# Nanobody variants against Shinella ClpS

The target was the ATP-dependent Clp protease adapter protein ClpS from Shinella.

Target sequence: MSNGDTTLTPKTSTKPKLERPKLYKVLLVNDDYTPREFVVLVLKAVFRMAEETSYRVMMTAHKMGTCVVVICARDIAETKAKEATDLAKEAGYPLLFQTEPEE

Starting nanobody, numbered sequentially along the chain: QVQLVESGGALVQPGGSLRLSCAASGFIAIVSIYRWYRQAPGKEREWVAGIVVGLNLTSYEDSVKGRFTISRDDARNTVYLQMNSLKPEDTAVYYCAKSAFTLSRGRKKYWGQGTQVTVSS

The two are predicted to dock like this:
Amino acid sequence: MSNGDTTLTPKTSTKPKLERPKLYKVLLVNDDYTPREFVVLVLKAVFRMAEETSYRVMMTAHKMGTCVVVICARDIAETKAKEATDLAKEAGYPLLFQTEPEE
Amino acid sequence: QVQLVESGGALVQPGGSLRLSCAASGFIAIVSIYRWYRQAPGKEREWVAGIVVGLNLTSYEDSVKGRFTISRDDARNTVYLQMNSLKPEDTAVYYCAKSAFTLSRGRKKYWGQGTQVTVSS
């Protein structure tokens, strides 16, 4: 027994395209109160950044106001930015990590 | 599992001194931050002092600067709060908190049970 009736099979004109996940930047925001060695500690611990790169990122934020720390999926970026900012808050510093869309 | 035990609270006269201890058990995290908080009757818990382990970076609430000193003994895994020139307004239950970051669990915060400090004539 076959189901050979195809006279009214609707043809969907397109399948949804797979959309690339939108990427987000995590930004280190400079401030005048957080010790440099603490900034480096947070970059190394939360973002698994090598020590030399951590110093460069910290110094770039100091000079330019902000520096990109990492670009990743939104959920990961928001989680890590919040973890790093909260860790600083627990240490008593105003250090801030923010997220924004890459584009 | 991290456990925190405070000790050293007592009744003391104004102008006196006390040293509080916060003994921690459990593994050492990549980042450990200890803070002392206090809560007077009928008031909200307020931050008093903090220390970032490894960097020996300390911070203090303005009303205790110059009178209180936070420090650490790595060998005993213990954080201290030395309180000098005590005033009646320092009367409170003092709590130790640890904020610990590990790769496996991220940031977790732990609290002790508190120790009573009473400054009274």
């Amino acid at each position: 027994m076959s189901n050979g009736d195809t006279t009214l099979t609707p043809k969907t004109s397109t399948k949804p395209k797979l959309e690339r996940p939108k990427l987000y930047k995590v930004l280190l925001v400079n401030d005048d109160y957080t010790p440099r060695e603490f900034v480096v500690l947070v970059l190394k611990a939360v973002f698994r950044m090598a020590e030399e790169t951590s110093y460069r990122v910290m110094m770039t934020a100091h000079k330019m106001g902000t520096c990109v720390v990492v670009i990743c999926a939104r959920d990961i970026a928001e989680t890590k930015a919040k973890e790093a900012t909260d860790l600083a808050k627990e240490a008593g510093y105003p250090l801030l990590f923010q997220t924004e869309p890459e584009e | 599992q991290v456990q925190l035990v405070e000790s050293g609270g007592a009744l003391v006269q104004p102008g006196g001194s006390l040293r509080l201890s916060c003994a921690a058990s459990g593994f050492i995290a990549i980042v450990s931050i200890y803070r002392w908080y206090r809560q007077a009757p009928g008031k909200e818990r307020e931050w008093v002092a903090g220390i970032v382990v490894g960097l020996n970076l300390t911070s203090y609430e303005d009303s205790v600067k110059g009178r209180f000193t936070i420090s650490r003994d790595d060998a005993r895994n213990t954080v201290y709060l030395q309180m000098n020139s005590l005033k009646p307004e320092d009367t409170a239950v003092y709590y130790c908190a640890k904020s610990a970051f590990t790769l496996s669990r991220g940031r977790k915060k732990y609290w002790g049970q508190g120790t009573q400090v009473t400054v009274s004539s």

All structures and effects on binding described here were predicted by computation, and none was measured.

## CDR3 and CDR1 against the target's helices

The starting nanobody served as the first baseline. F101M replaced a CDR3 ring that rested on target A45, V46 and L87. The mutant was predicted to bind less avidly than the baseline. It could not be placed reliably on the target, so its contacts were unknown. A flexible methionine may have covered this hydrophobic patch less well than a ring.

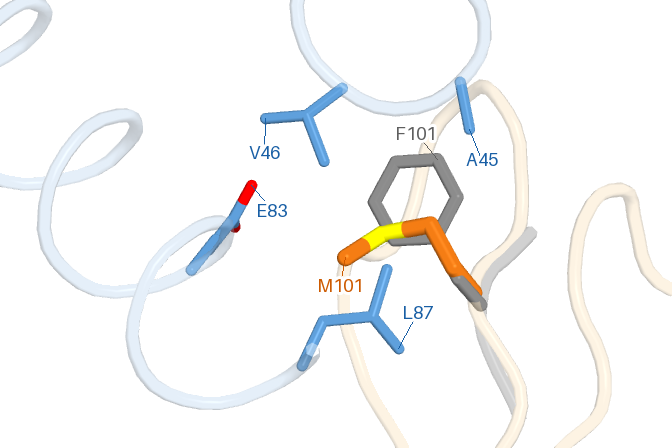
F101M, with the old side chain in gray, the new one in orange, and target A45, V46, E83 and L87 in blue. These views use one predicted model apiece and draw its polar contacts as dashes; the description keeps to bonds found in a majority of the models.

F101Y added a hydroxyl to the same ring over target A45, V46 and L87. The change made predicted binding stronger, and Y101 entered the baseline. Tyrosine kept those contacts, reached target E83 and hydrogen-bonded to target K80, while binder L57 picked up target F38. The hydroxyl probably suited the charged rim of the patch while the ring still covered its nonpolar center.

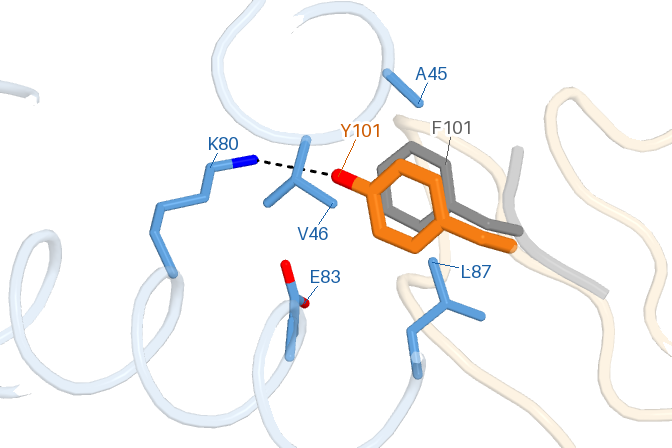
F101Y beside target A45, V46, K80, E83 and L87.

I33V shortened a CDR1 side chain that touched target F38, L87, E90 and A91. The binder with I33V was predicted to underperform the baseline by a wide margin. No dependable pose emerged. Losing so much with a single carbon suggested that isoleucine filled this space closely.

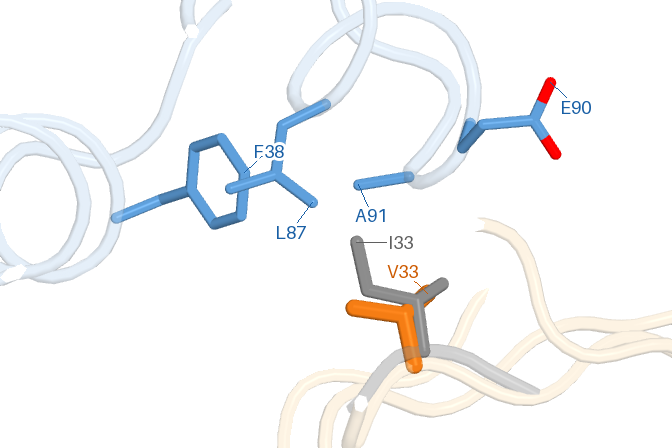
I33V laid onto the earlier design's pose, with target F38, L87, E90 and A91.

## CDR2 along target P35 to L41

G54Q put a side chain on a CDR2 glycine that had no consistent contact with the target. The mutant was expected to bind more avidly than the baseline, and Q54 was carried forward with Y101. The glutamine only grazed target L41, and binder L57 lost its contact with target F38. These contacts did not readily explain the gain, though replacing glycine may have steadied the loop.

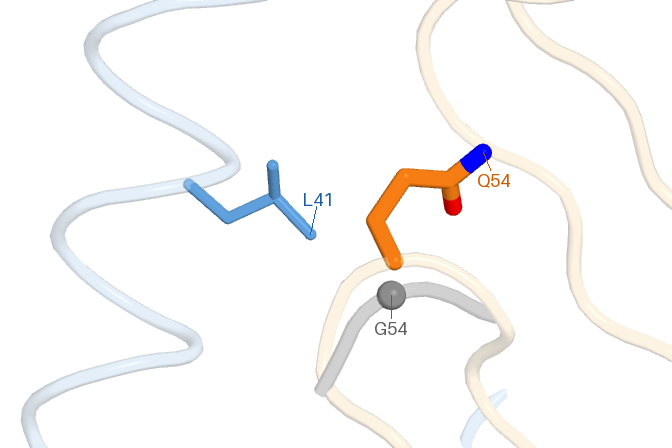
G54Q beside target L41.

L57R introduced a positive charge where the CDR2 leucine lay against target P35 and E37. It made modelled binding much weaker. Yet the arginine still touched P35, formed a salt bridge with E37 and hydrogen-bonded to target Y93, so the contacts did not account for the loss. Possibly the new polar pairings failed to repay the cost of stripping water from a long, charged side chain.

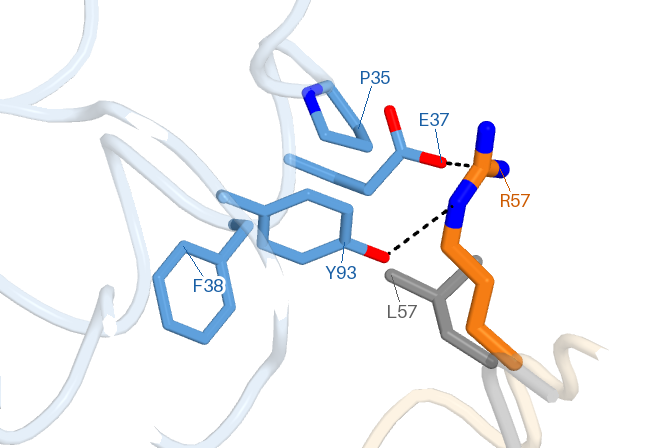
L57R with target P35, E37, F38 and Y93.

## The hydrophobic surface around target L87

Y101N put a small amide in place of the CDR3 ring, which in the current baseline lay on target A45, V46 and L87 without the earlier bond to K80. The binder with Y101N fell far short of the baseline in predicted binding. Its position on the target was uncertain, but asparagine was probably too short and polar for this patch.

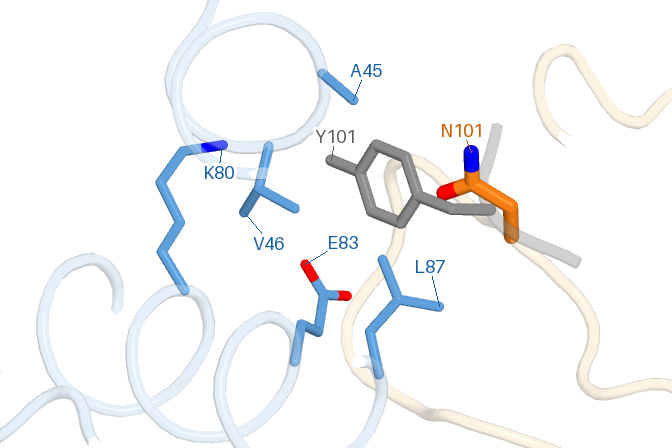
Y101N laid onto the earlier design's pose, with target A45, V46, K80, E83 and L87.

Y101M exchanged the ring on target A45, V46 and L87 for a flexible, nonpolar chain. The mutant was predicted to bind less avidly than the baseline. Methionine touched target A45 and E83 but missed V46 and L87. Binder R107 also stopped packing against target D86 and L87, although the backbone of binder L103 gained a hydrogen bond to target R48. As with F101M, hydrophobicity alone seemed insufficient.

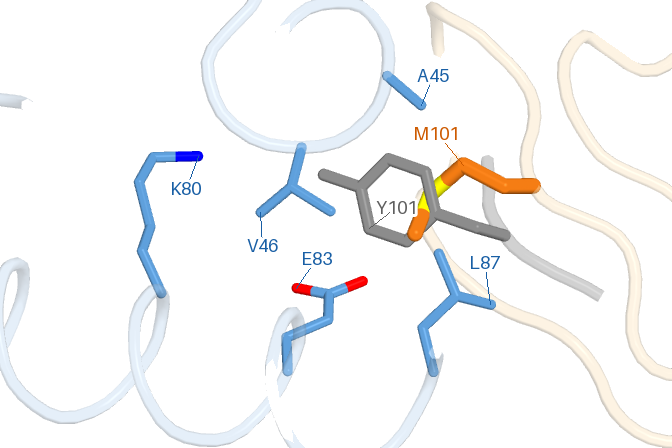
Y101M among target A45, V46, K80, E83 and L87.

Y101V placed a short, branched side chain where tyrosine met target A45, V46 and L87. The change made computed binding weaker. Valine kept A45 and L87 but did not reach V46. Binder L103 traded its packing on target R48 for a backbone hydrogen bond, and binder R107 no longer packed against target D86. Valine was probably too small to span the patch.

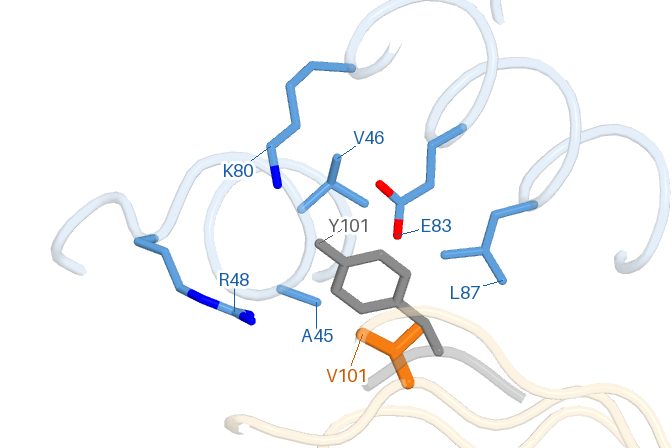
Y101V with target A45, V46, R48, K80, E83 and L87.

I33W enlarged the CDR1 residue that sat against target L87, E90 and A91. The binder with I33W was expected to underperform the baseline badly. The prediction gave no trustworthy arrangement of the complex. Taken with I33V, this suggested a site that tolerated neither a smaller side chain nor a much larger one.

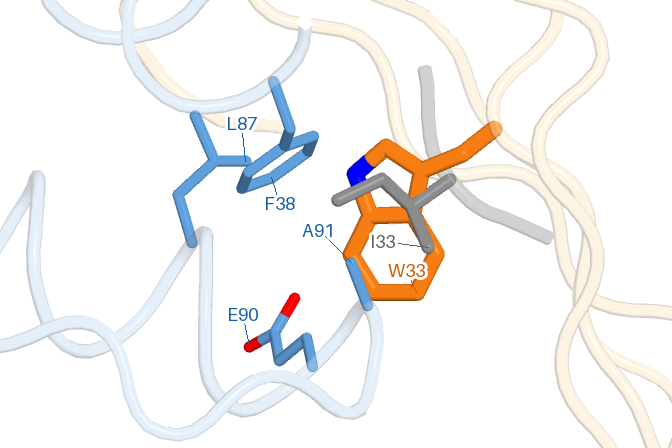
I33W near target F38, L87, E90 and A91.

Y101W offered a larger ring system in place of the tyrosine on target A45, V46 and L87. The mutant was predicted to hold the target less avidly than the baseline did. Tryptophan lay on target E83, L87 and E90, leaving A45 and V46. Binder I33 lost target L87, binder L57 moved from target P35 and E37 to Y93, and the backbone of binder L103 bonded to target R48. The indole apparently did not fit where a single ring had, and disturbed the surrounding packing.

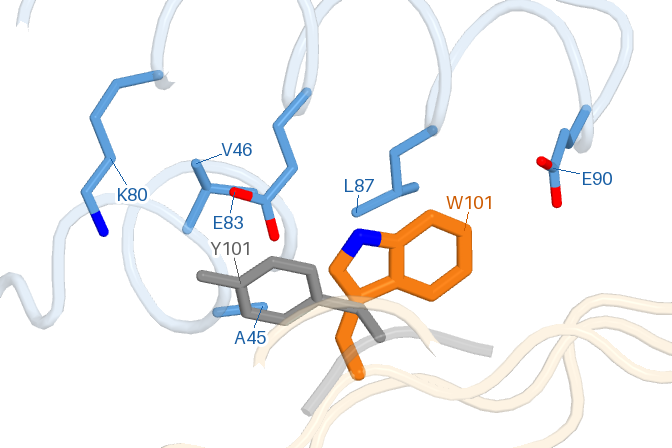
Y101W with target A45, V46, K80, E83, L87 and E90.

V31M lengthened a CDR1 residue that touched target L41 and L87. It made predicted binding far weaker. Methionine kept L41 and reached target F38 and V42 but gave up L87, and binder L57 lost target E37. The compact valine may have bridged the two leucines in a way the longer chain could not.

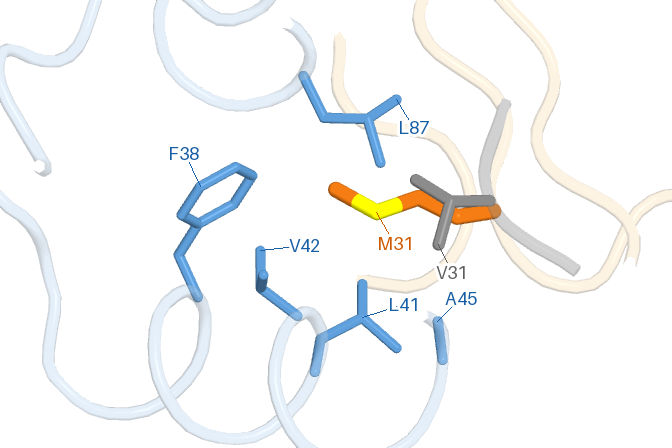
V31M among target F38, L41, V42, A45 and L87.

## Target F38 and the acidic pair D86 and E90

V52E put a carboxylate where the CDR2 valine leaned on target F38. The binder with V52E trailed the baseline by a large margin in computed binding. No reliable pose was obtained. Burying a charge against a nonpolar ring was a likely cost, and the extra length may also have mattered.

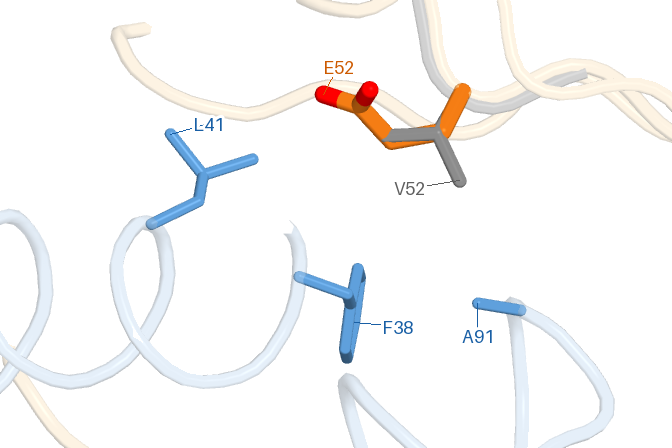
V52E laid onto the earlier design's pose, with target F38, L41 and A91.

R107K kept the charge of a CDR3 arginine that lay along target D86 and L87 and formed a salt bridge with D86. The mutant was expected to bind far less avidly than the baseline. Lysine left both residues and paired with target E90 instead. Binder L57 lost target E37, while the backbone of binder L103 gained a hydrogen bond to target R48. Positive charge alone seemed unable to replace the lost packing.

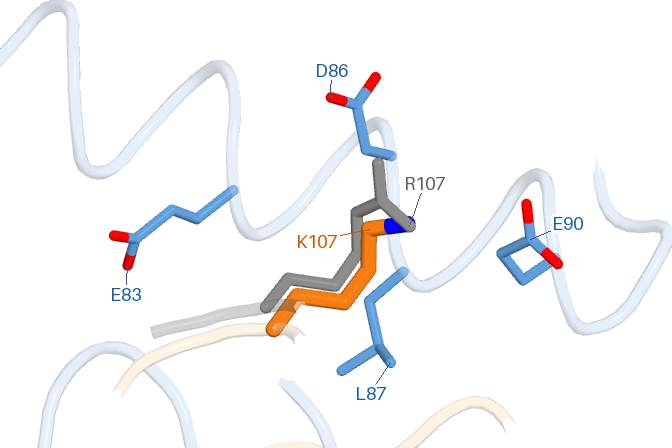
R107K beside target E83, D86, L87 and E90.

S99E replaced a small CDR3 residue that sat against target E90. The change made modelled binding much weaker. The new glutamate still touched E90, bringing two negative charges close together, and binder L57 lost target E37. Repulsion between the carboxylates was the likeliest cause.

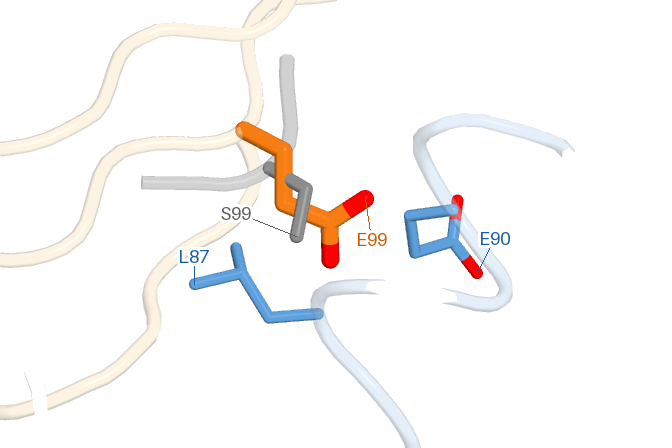
S99E with target L87 and E90.

V52M swapped the CDR2 valine on target F38 for a longer, uncharged side chain. The binder with V52M was predicted to underperform the baseline greatly. Its placement was too uncertain to assign contacts. Since methionine and glutamate both fared so poorly, limited room seemed a better explanation for this position than charge alone.

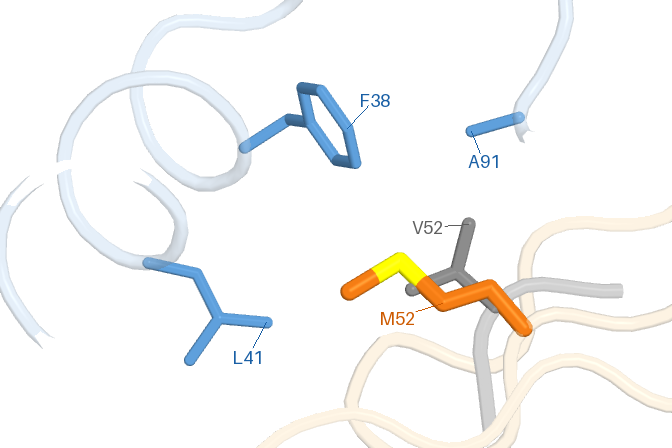
V52M near target F38, L41 and A91.

R107L removed the charge from the CDR3 residue that packed against target D86 and L87 and was salt-bridged to D86. The mutant was predicted to bind more avidly than the baseline, and L107 was carried forward with Q54 and Y101. Leucine kept the packing on D86 and L87 without the salt bridge. Binder Y101 gained a hydrogen bond to target E83, and binder L57 exchanged target E37 for Y93. Together with R107K, this implied that covering this stretch of helix mattered more than pairing charges.

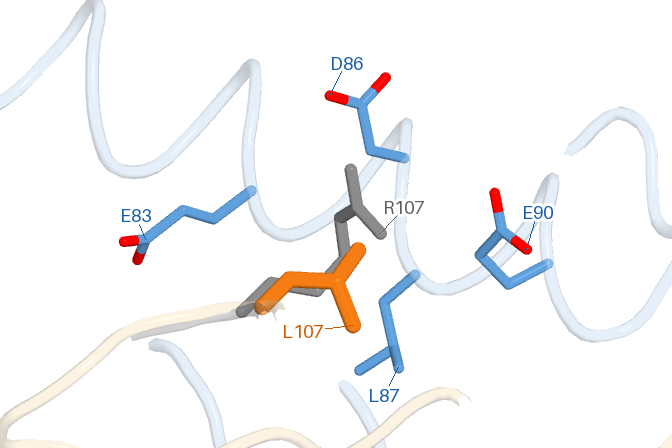
R107L beside target E83, D86, L87 and E90.

## The target loop at R48

L103G removed the CDR3 side chain that rested on target R48. It made predicted binding essentially no different, and the baseline kept L103. Glycine made no lasting contact with the target, so the leucine's contact probably contributed little.

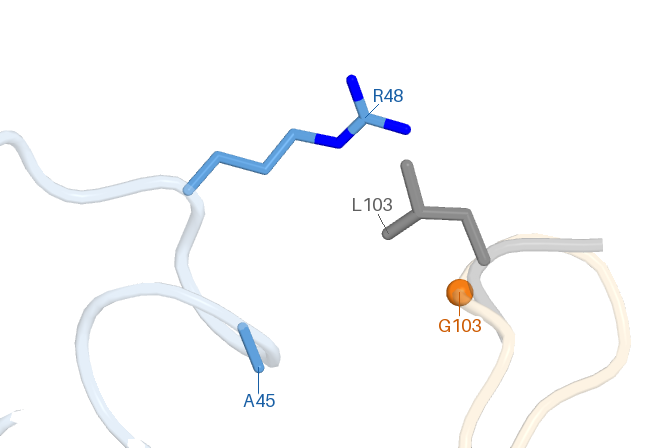
L103G with target A45 and R48.

## The interface as a whole

The best variant was G54Q+F101Y+R107L. It was predicted to bind far better than the starting nanobody, and its interface was modelled with confidence.

Final sequence: QVQLVESGGALVQPGGSLRLSCAASGFIAIVSIYRWYRQAPGKEREWVAGIVVQLNLTSYEDSVKGRFTISRDDARNTVYLQMNSLKPEDTAVYYCAKSAYTLSRGLKKYWGQGTQVTVSS

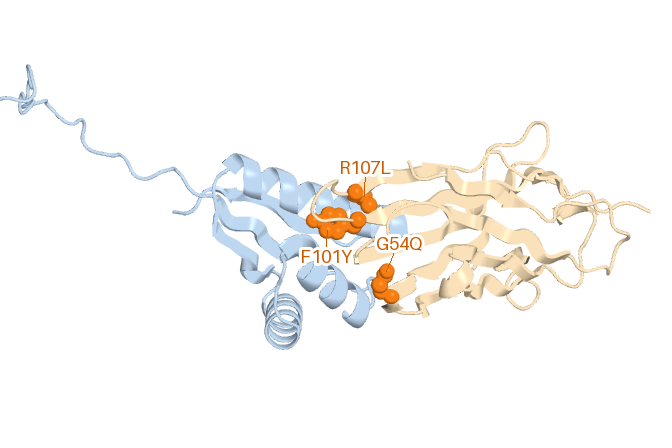
The final complex, with the target in pale blue, the binder in pale orange and the side chains of G54Q+F101Y+R107L as orange spheres.

The predictions favored a binder that covered the target's helical surface at F38, L41, A45, V46 and L87 with closely sized, mostly nonpolar side chains. Binder V31, I33 and V52 appeared to need their compact, branched shapes, since every replacement tried there cost a great deal. Position 101 did best with a single aromatic ring, especially tyrosine, whose hydroxyl could reach target K80 or E83. Leucine was preferred to positive residues at binder positions 57 and 107, and glutamine to glycine at 54, while the side chain at 103 seemed dispensable.

Around target E90, the favored design kept a small, hydrogen-bonding S99 and a salt bridge from K109, with binder R35 bonded to the backbone of target E90 and A91. Binder I30 lay on target A45, and binder L55 on target E37, F38 and L41. I30, R35, L55 and K109 were never varied, so their importance remained untested.

The predictions argued against longer side chains at binder positions 31 and 52, a change of size at 33, a nonaromatic or oversized residue at 101, and an acid at 99 facing target E90. They also favored close packing over new salt bridges, as the variants that formed one at 57 or 107 were both predicted to bind far more weakly.